# Substitutions in a minibinder against an MbcA/ParS/Xre antitoxin

The target was a bacterial MbcA/ParS/Xre antitoxin family protein.

Target sequence: AFPLETDRKAYELAIMFIRLFRSLDAIVGGDASVASAWFRHHNTALDARPVDAVQSIAGLTHVIDYLDARRAPL

Starting binder sequence: MKKKYSEEEQVKKLAKILKKYIGKKLNGEEFDIDDEDIEEFVNLFPENKEAAKIILIALLSDPELFKKFLKEI

Co-folded model of the target and the binder:
Amino acid sequence: AFPLETDRKAYELAIMFIRLFRSLDAIVGGDASVASAWFRHHNTALDARPVDAVQSIAGLTHVIDYLDARRAPL
Amino acid sequence: MKKKYSEEEQVKKLAKILKKYIGKKLNGEEFDIDDEDIEEFVNLFPENKEAAKIILIALLSDPELFKKFLKEI
């Protein structure tokens, strides 16, 4: 078995979290109720609730890309 | 005057908190996120602490999610 480098994995997850948070907050403008509602309700473009989607690599990446795309057009 | 962390500082502080829970996830240990760690975490994002909390809980709540993720990276 290979020793896992927990520091590297923690840093990678931290970066993804910050990207997710920044992209979401840029859209909701600091409104916690809007953020909560968005995160917990089914999103047709994601075909999932964002809260569920972020629990896999593919889903988390999809959510980040989705939010970044919405920031850019606005 | 409000304290804001640079992105580099946010990454470092968040990684420190996450490292604790990543180890537990990889070992298959059941855990609840300590209230103290939640407070420290949300204080990194003063502009929307509730959104940060929701995301943190979502990322850490599924016993299978980051086990597979962490093995892939």

All structures and binding effects described here were computed, not measured.

## Step 1: Lys19Phe and Leu56Tyr

Binder Lys19, in helix 1, lay against target Thr6 and formed a salt bridge with Asp7, while Leu56 grazed target Phe17. The substitutions were predicted to be strongly destabilizing for binding, so the starting design was retained. No reliable pose emerged; losing the charge pair or crowding in a tyrosine could have been responsible.

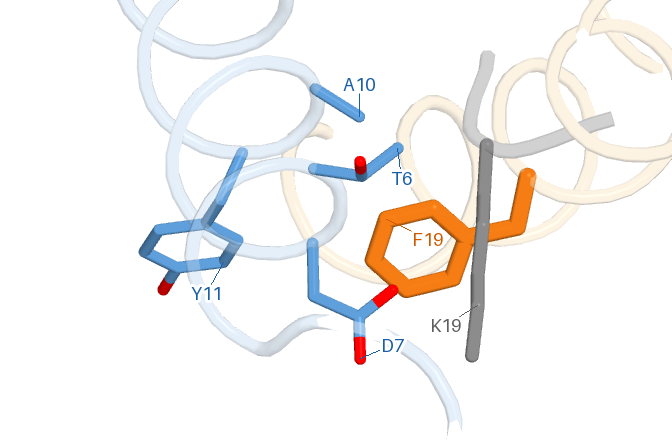
Lys19Phe beside target Thr6 and Asp7, with the old side chain gray, the new one orange and target residues blue. These views use one predicted model apiece and draw its polar contacts as dashes; only those that persist from model to model count as bonds in the text.

## Step 2: Asn48Phe and Leu65Asn

The binder's loop residue Asn48 touched target Phe21 and Gly30 and hydrogen-bonded to Asp25; Leu65 rested on target Gln55. Predicted affinity rose, and both substitutions were carried forward. Phe48 contacted target Phe21, Leu24, Asp25 and Ala35, while Asn65 hydrogen-bonded to the target's Gln55 backbone. Wider nonpolar burial, the new bond or both may have helped.

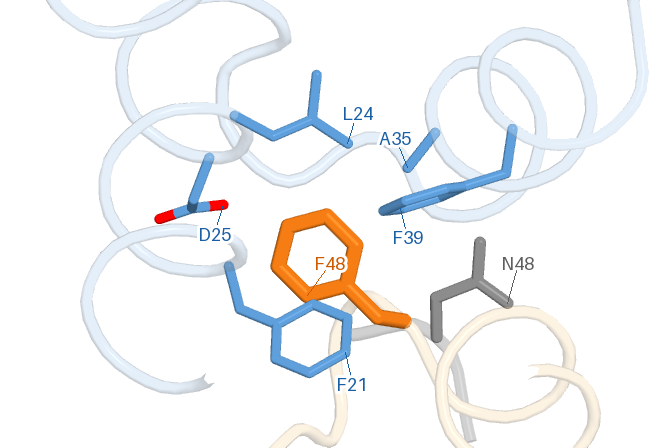
Asn48Phe near target Phe21, Leu24, Asp25 and Ala35, with the old binder laid onto the new pose.

## Step 3: Leu70Val and Glu72Gln

In binder helix 4, Leu70 made a backbone hydrogen bond to target Lys9, and Glu72 touched target Ile57. After the substitutions, computed affinity was about the same, and neither was kept. Both interactions survived, suggesting that neither required the original side chain.

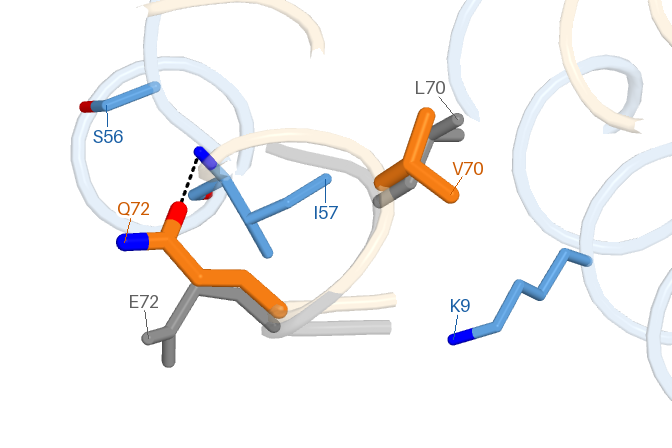
Leu70Val and Glu72Gln near target Lys9, Ser56 and Ile57.

## Step 4: Ala58Ile and Phe69Asp

Binder Ala58 brushed target Gln55, while Phe69 lay against target Leu13, Gln55, Ser56 and Ile57. The variant was modelled as a far looser binder than the best design so far and was dropped. It had no dependable pose. Burying a carboxylate in place of a ring was plausibly costly, though the larger isoleucine may also have interfered.

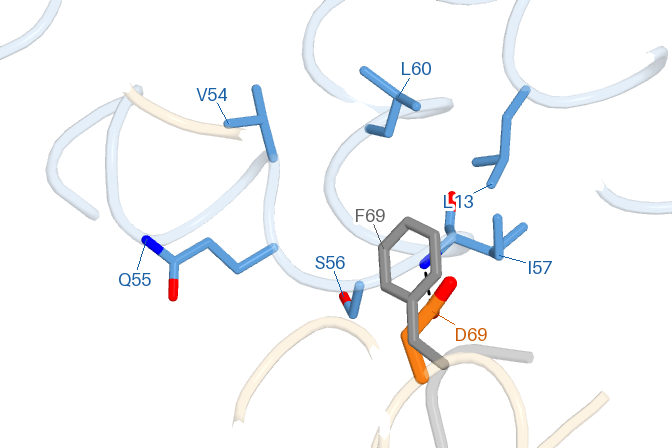
Phe69Asp among target Leu13, Gln55, Ile57 and Leu60.

## Step 5: Asn27Asp and Leu59Ile

Binder Asn27 had no lasting contact; Leu59 touched target Phe17 and made a backbone hydrogen bond to Gln55. The pair was predicted to be roughly neutral for binding and was not kept. Asp27 grazed target Ala1, and Ile59 met target Phe17 and Val54, apparently an even exchange of aliphatic side chains.

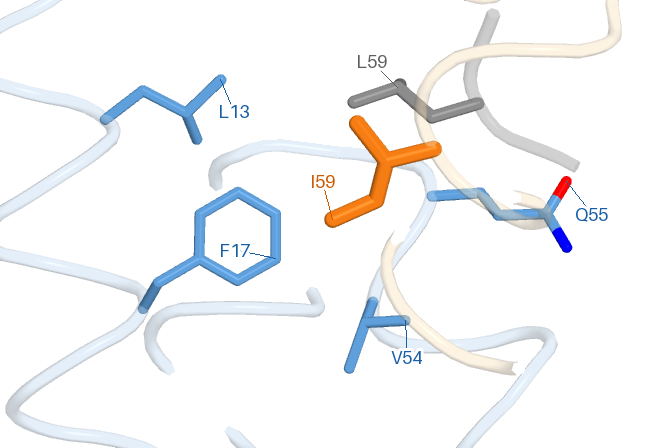
Leu59Ile near target Phe17, Val54 and Gln55.

## Step 6: Gln10Tyr and Ile73Leu

Binder Gln10 touched target Ile18 and hydrogen-bonded to Arg22. The terminal Ile73 made backbone hydrogen bonds to target Arg8 and Lys9 and lay against Lys9 and Ile57. Expected affinity rose, making this the best design so far. Tyr10 only skimmed target Ile18, and Leu73 kept most of its predecessor's contacts, so neither explained the gain directly. New packing nearby, of binder Leu14 on target Ile18 and binder Leu18 on target Phe17, may have contributed.

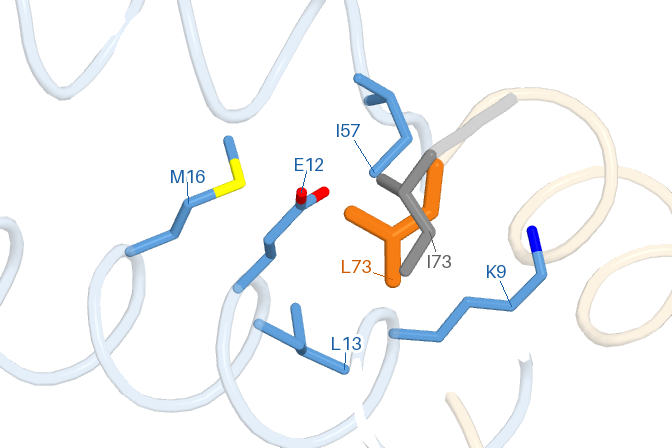
Ile73Leu near target Lys9, Leu13 and Ile57.

## Step 7: Leu14Trp, Phe48Tyr and Leu59His

Binder Leu14 touched target Ala14, Phe17 and Ile18; Phe48 covered the patch around target Phe21 and Leu24; Leu59 made a backbone hydrogen bond to target Gln55. After the substitutions, predicted affinity was lower, and all were discarded. Trp14 reached target Phe21, and His59 met target Phe17 and Val54. Tyr48 hydrogen-bonded to target Asp25 and Gly30 but left Phe21 and Leu24. The new polar bonds perhaps failed to repay the lost nonpolar packing.

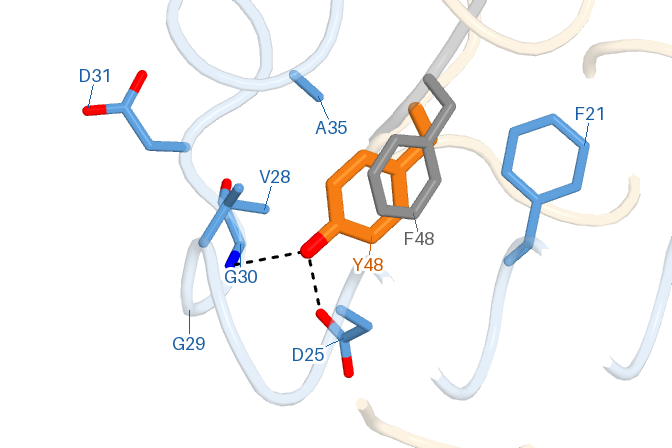
Phe48Tyr near target Phe21, Asp25 and Gly30.

## Step 8: Phe48Asn and Leu73Ile

These substitutions restored two starting residues. Binder Phe48 had touched target Phe21, Leu24, Asp25, Val28 and Ala35, and Leu73 had contacted target Arg8, Lys9 and Ile57. The result was a looser binder in the model, so Phe48 and Leu73 stayed. Ile73 made the same contacts, whereas Asn48 regained its bond to target Asp25 but lost Leu24, Val28 and Ala35, making position 48 the likelier cause.

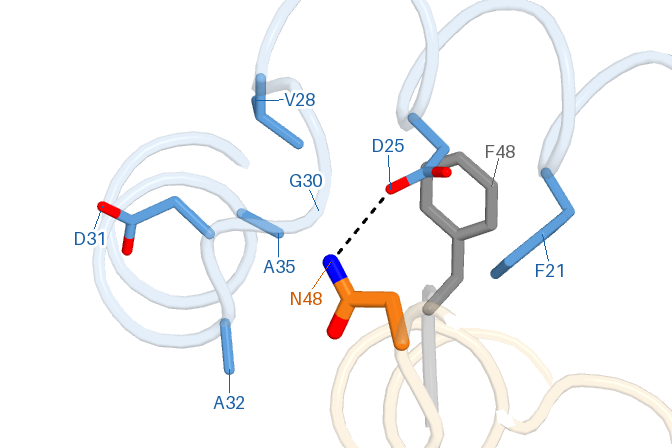
Phe48Asn near target Phe21, Asp25 and Gly30, with the old binder laid onto the new pose.

## Step 9: Leu18Ile and Ile22Val

In binder helix 1, Leu18 lay against target Ala10, Leu13, Ala14 and Phe17, and Ile22 against target Thr6, Lys9 and Ala10. The pair was predicted to destabilize binding and was dropped. Ile18 kept the same partners, but the shorter Val22 lost target Ala10. Reduced reach or altered branching may have loosened the fit.

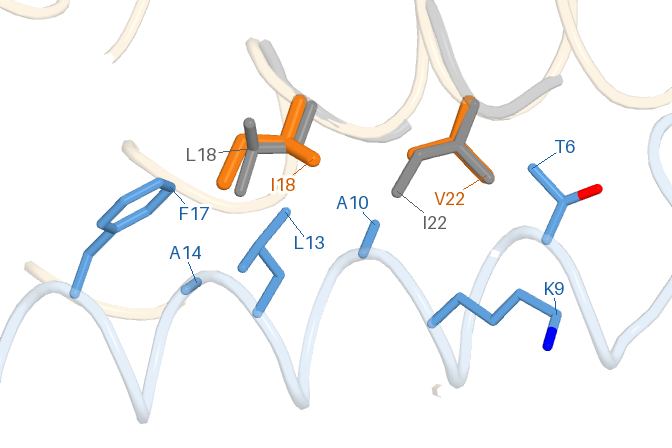
Leu18Ile and Ile22Val along target Thr6, Ala10, Leu13 and Phe17.

## Step 10: Glu7Asn, Lys49Glu and Ala52Ser

Binder Glu7 formed a salt bridge with target Arg22, Lys49 had no persistent partner, and Ala52 touched target Phe21. Computed affinity rose, and all three substitutions were carried forward. Asn7 hydrogen-bonded to target Arg22, Glu49 reached target Ala32, and Ser52 stayed on target Phe21. Binder Ala51 and Ile54 also met target Ser36, so helix 3 perhaps seated better, though no single substitution could be credited.

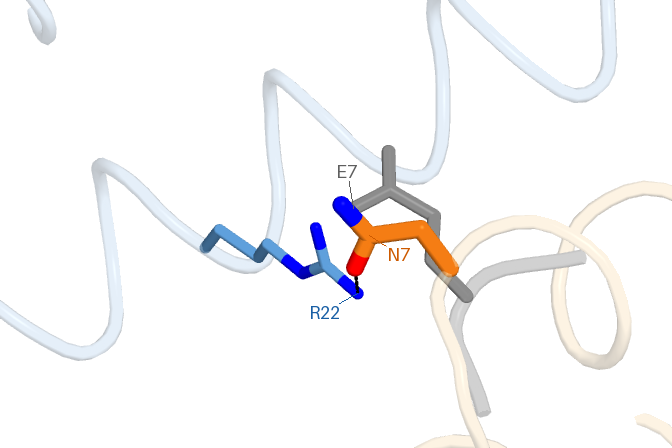
Glu7Asn beside target Arg22.

## Step 11: Met1Gly and Tyr10His

Binder Met1 lightly touched target Asp25, as Tyr10 did target Ile18 and Arg22. After the substitutions, modelled affinity was essentially unchanged, and neither was adopted. Gly1 had no stable contact, and His10 rested on target Ile18. The replaced side chains had probably contributed little directly.

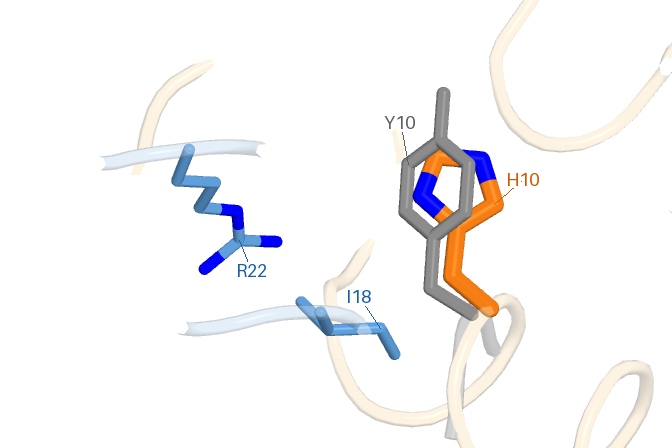
Tyr10His near target Ile18 and Arg22.

## Step 12: Val11Trp, Ile54Met and Ile55Leu

Binder Val11 sat among target Tyr11, Ile15 and Ile18. In helix 3, Ile54 touched target Ser36, Phe39, Arg40 and Val51, and Ile55 touched target Phe17, Phe21, Phe39 and Val54. The variant was predicted to bind far more loosely and was discarded. It could not be placed with confidence. Tryptophan may have been too bulky, or replacing the isoleucines may have disrupted central packing.

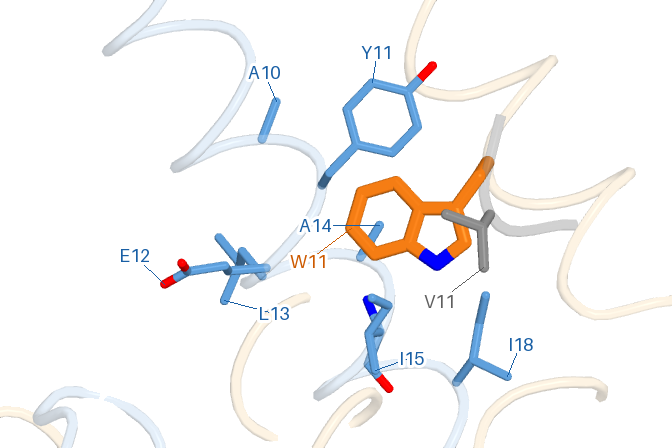
Val11Trp near target Tyr11, Ile15 and Ile18, with the variant laid onto the earlier design's pose.

## Step 13: Phe45Ala and Ala58Ser

Binder Phe45 covered target Ile18 and Phe21 from a loop, and Ala58 touched target Gln55. The change was computed to be destabilizing for binding and was not kept. Ala45 retained only target Phe21, and Ser58 grazed target Val51 and Gln55. Removing the ring probably uncovered nonpolar surface, although its effect was not isolated.

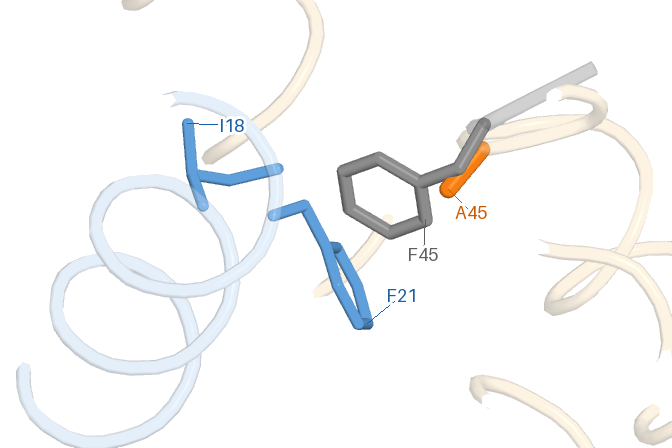
Phe45Ala beside target Ile18 and Phe21.

## Step 14: Leu18Gln and Phe48Trp

Binder Leu18 occupied the nonpolar stretch from target Ala10 to Phe17, and Phe48 touched target Phe21, Leu24, Asp25 and Ala35. Predicted affinity fell sharply, and the variant was dropped. With no trustworthy pose, a buried polar amide and an oversized ring were both possible causes.

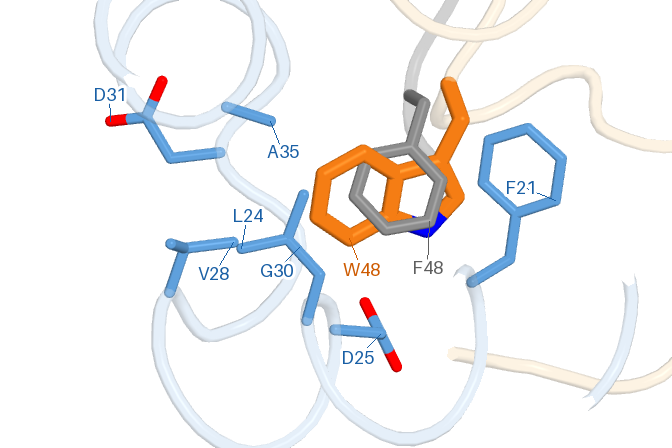
Phe48Trp near target Phe21, Leu24, Asp25 and Ala35.

## Step 15: Val11Ile and Glu47Asp

Binder Val11 contacted target Tyr11, Ile15 and Ile18, while Glu47 lay against the similarly charged target Asp25. After the substitutions, expected affinity was lower, so neither was kept. Ile11 had the same partners, and Asp47 touched target Gly30 while remaining near Asp25. These contacts explained little, though binder Ile54 also lost target Ser36 and Phe39.

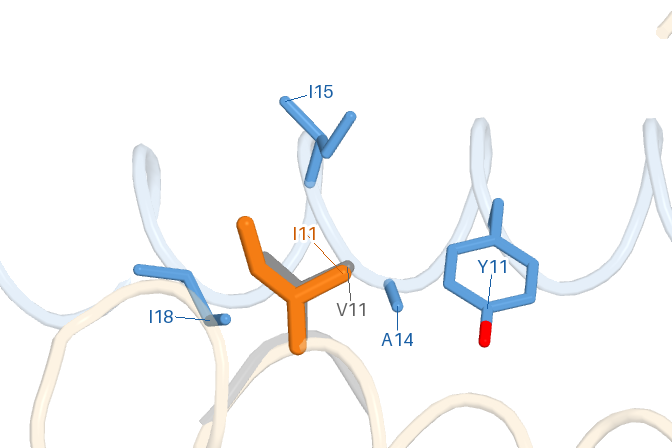
Val11Ile among target Tyr11, Ile15 and Ile18.

## Step 16: Phe48Pro and Glu49Lys

Binder Phe48 lay on the patch around target Phe21, and Glu49 touched target Ala32. The variant was modelled as a much looser binder and was rejected. Pro48 touched target Leu24, Asp25, Ala32 and Ala35 but not Phe21, and Lys49 found no regular partner. Lost aromatic packing and a constrained loop were plausible causes.

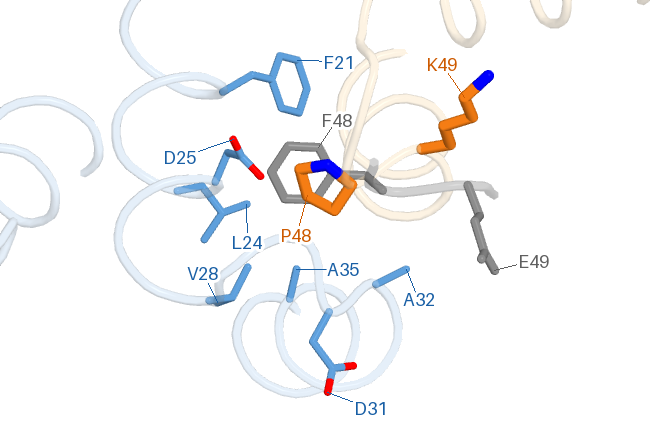
Phe48Pro and Glu49Lys near target Phe21, Leu24 and Ala32.

## Step 17: Leu26Met and Leu59Phe

Binder Leu26 touched target Ala1 and Lys9, and Leu59 brushed target Leu13, Phe17 and Gln55. The pair was predicted to destabilize binding severely and was dropped. Met26 met target Glu5, Thr6 and Lys9, and Phe59 lay against target Leu13 and Phe17. Contacts with target Ala10, Phe39 and Gln55 were lost elsewhere, hinting that the new side chains displaced their neighbors.

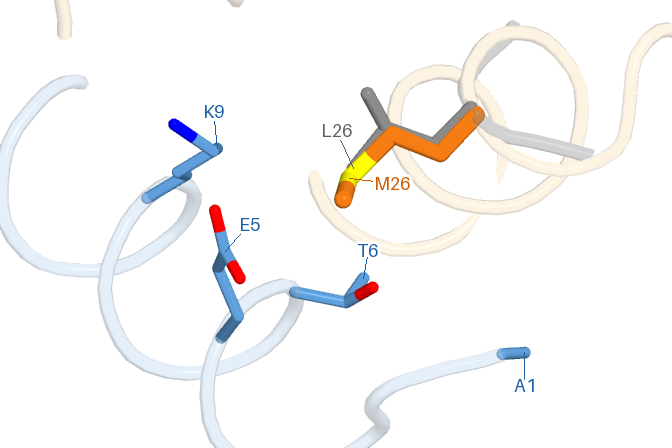
Leu26Met near target Ala1, Glu5, Thr6 and Lys9.

## Step 18: Tyr10Met and Leu73Tyr

Binder Tyr10 skimmed target Ile18 and Arg22; Leu73 made backbone hydrogen bonds to target Arg8 and Lys9 and touched Ile57. Computed affinity fell steeply, and neither substitution was kept. Met10 rested on target Ile18, while Tyr73 retained only target Ile57. The larger ring may have dislodged the binder's terminus.

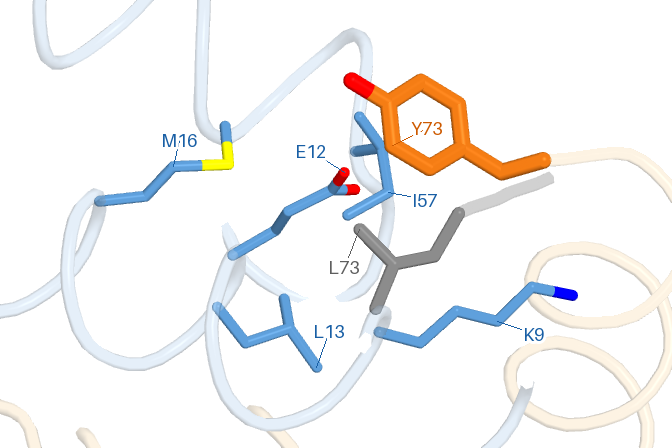
Leu73Tyr near target Lys9, Leu13 and Ile57.

## The final design and what this target wants

The best design overall came from step 10 and was predicted to bind far better than the start. It carried Glu7Asn, Gln10Tyr, Asn48Phe, Lys49Glu, Ala52Ser, Leu65Asn and Ile73Leu.

Final sequence: MKKKYSNEEYVKKLAKILKKYIGKKLNGEEFDIDDEDIEEFVNLFPEFEEASKIILIALLSDPENFKKFLKEL

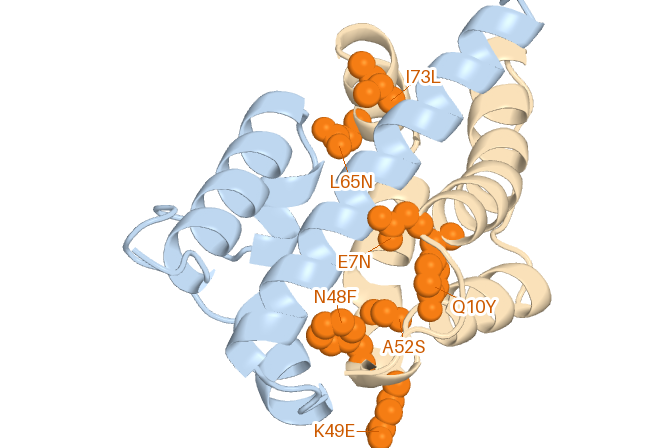
The final complex, with the target pale blue, the binder pale orange and side chains that differ from the start as orange spheres.

The predictions favored closely fitted nonpolar side chains over target Leu13, Phe17, Ile18, Phe21 and Phe39. On the binder, aliphatic Val11, Leu14, Leu18, Ile22, Ile54 and Ile55 carried the interface, together with phenylalanines at 45, 48 and 69. At 48, designs with phenylalanine outranked those with asparagine, tyrosine, tryptophan or proline.

Around that core, the favored design paired Lys19 with target Asp7, Asn7 with target Arg22, Asn65 with the target's Gln55 backbone, and Leu73 with target Arg8 and Lys9. Binder positions 1, 10, 27, 70 and 72 tolerated some change.

The predictions disfavored variants with polar residues at binder positions 18 or 69, smaller ones at 22 or 45, or aromatic rings at 11, 14, 19, 59 or 73. Because substitutions always came in groups, each of these preferences remained an inference.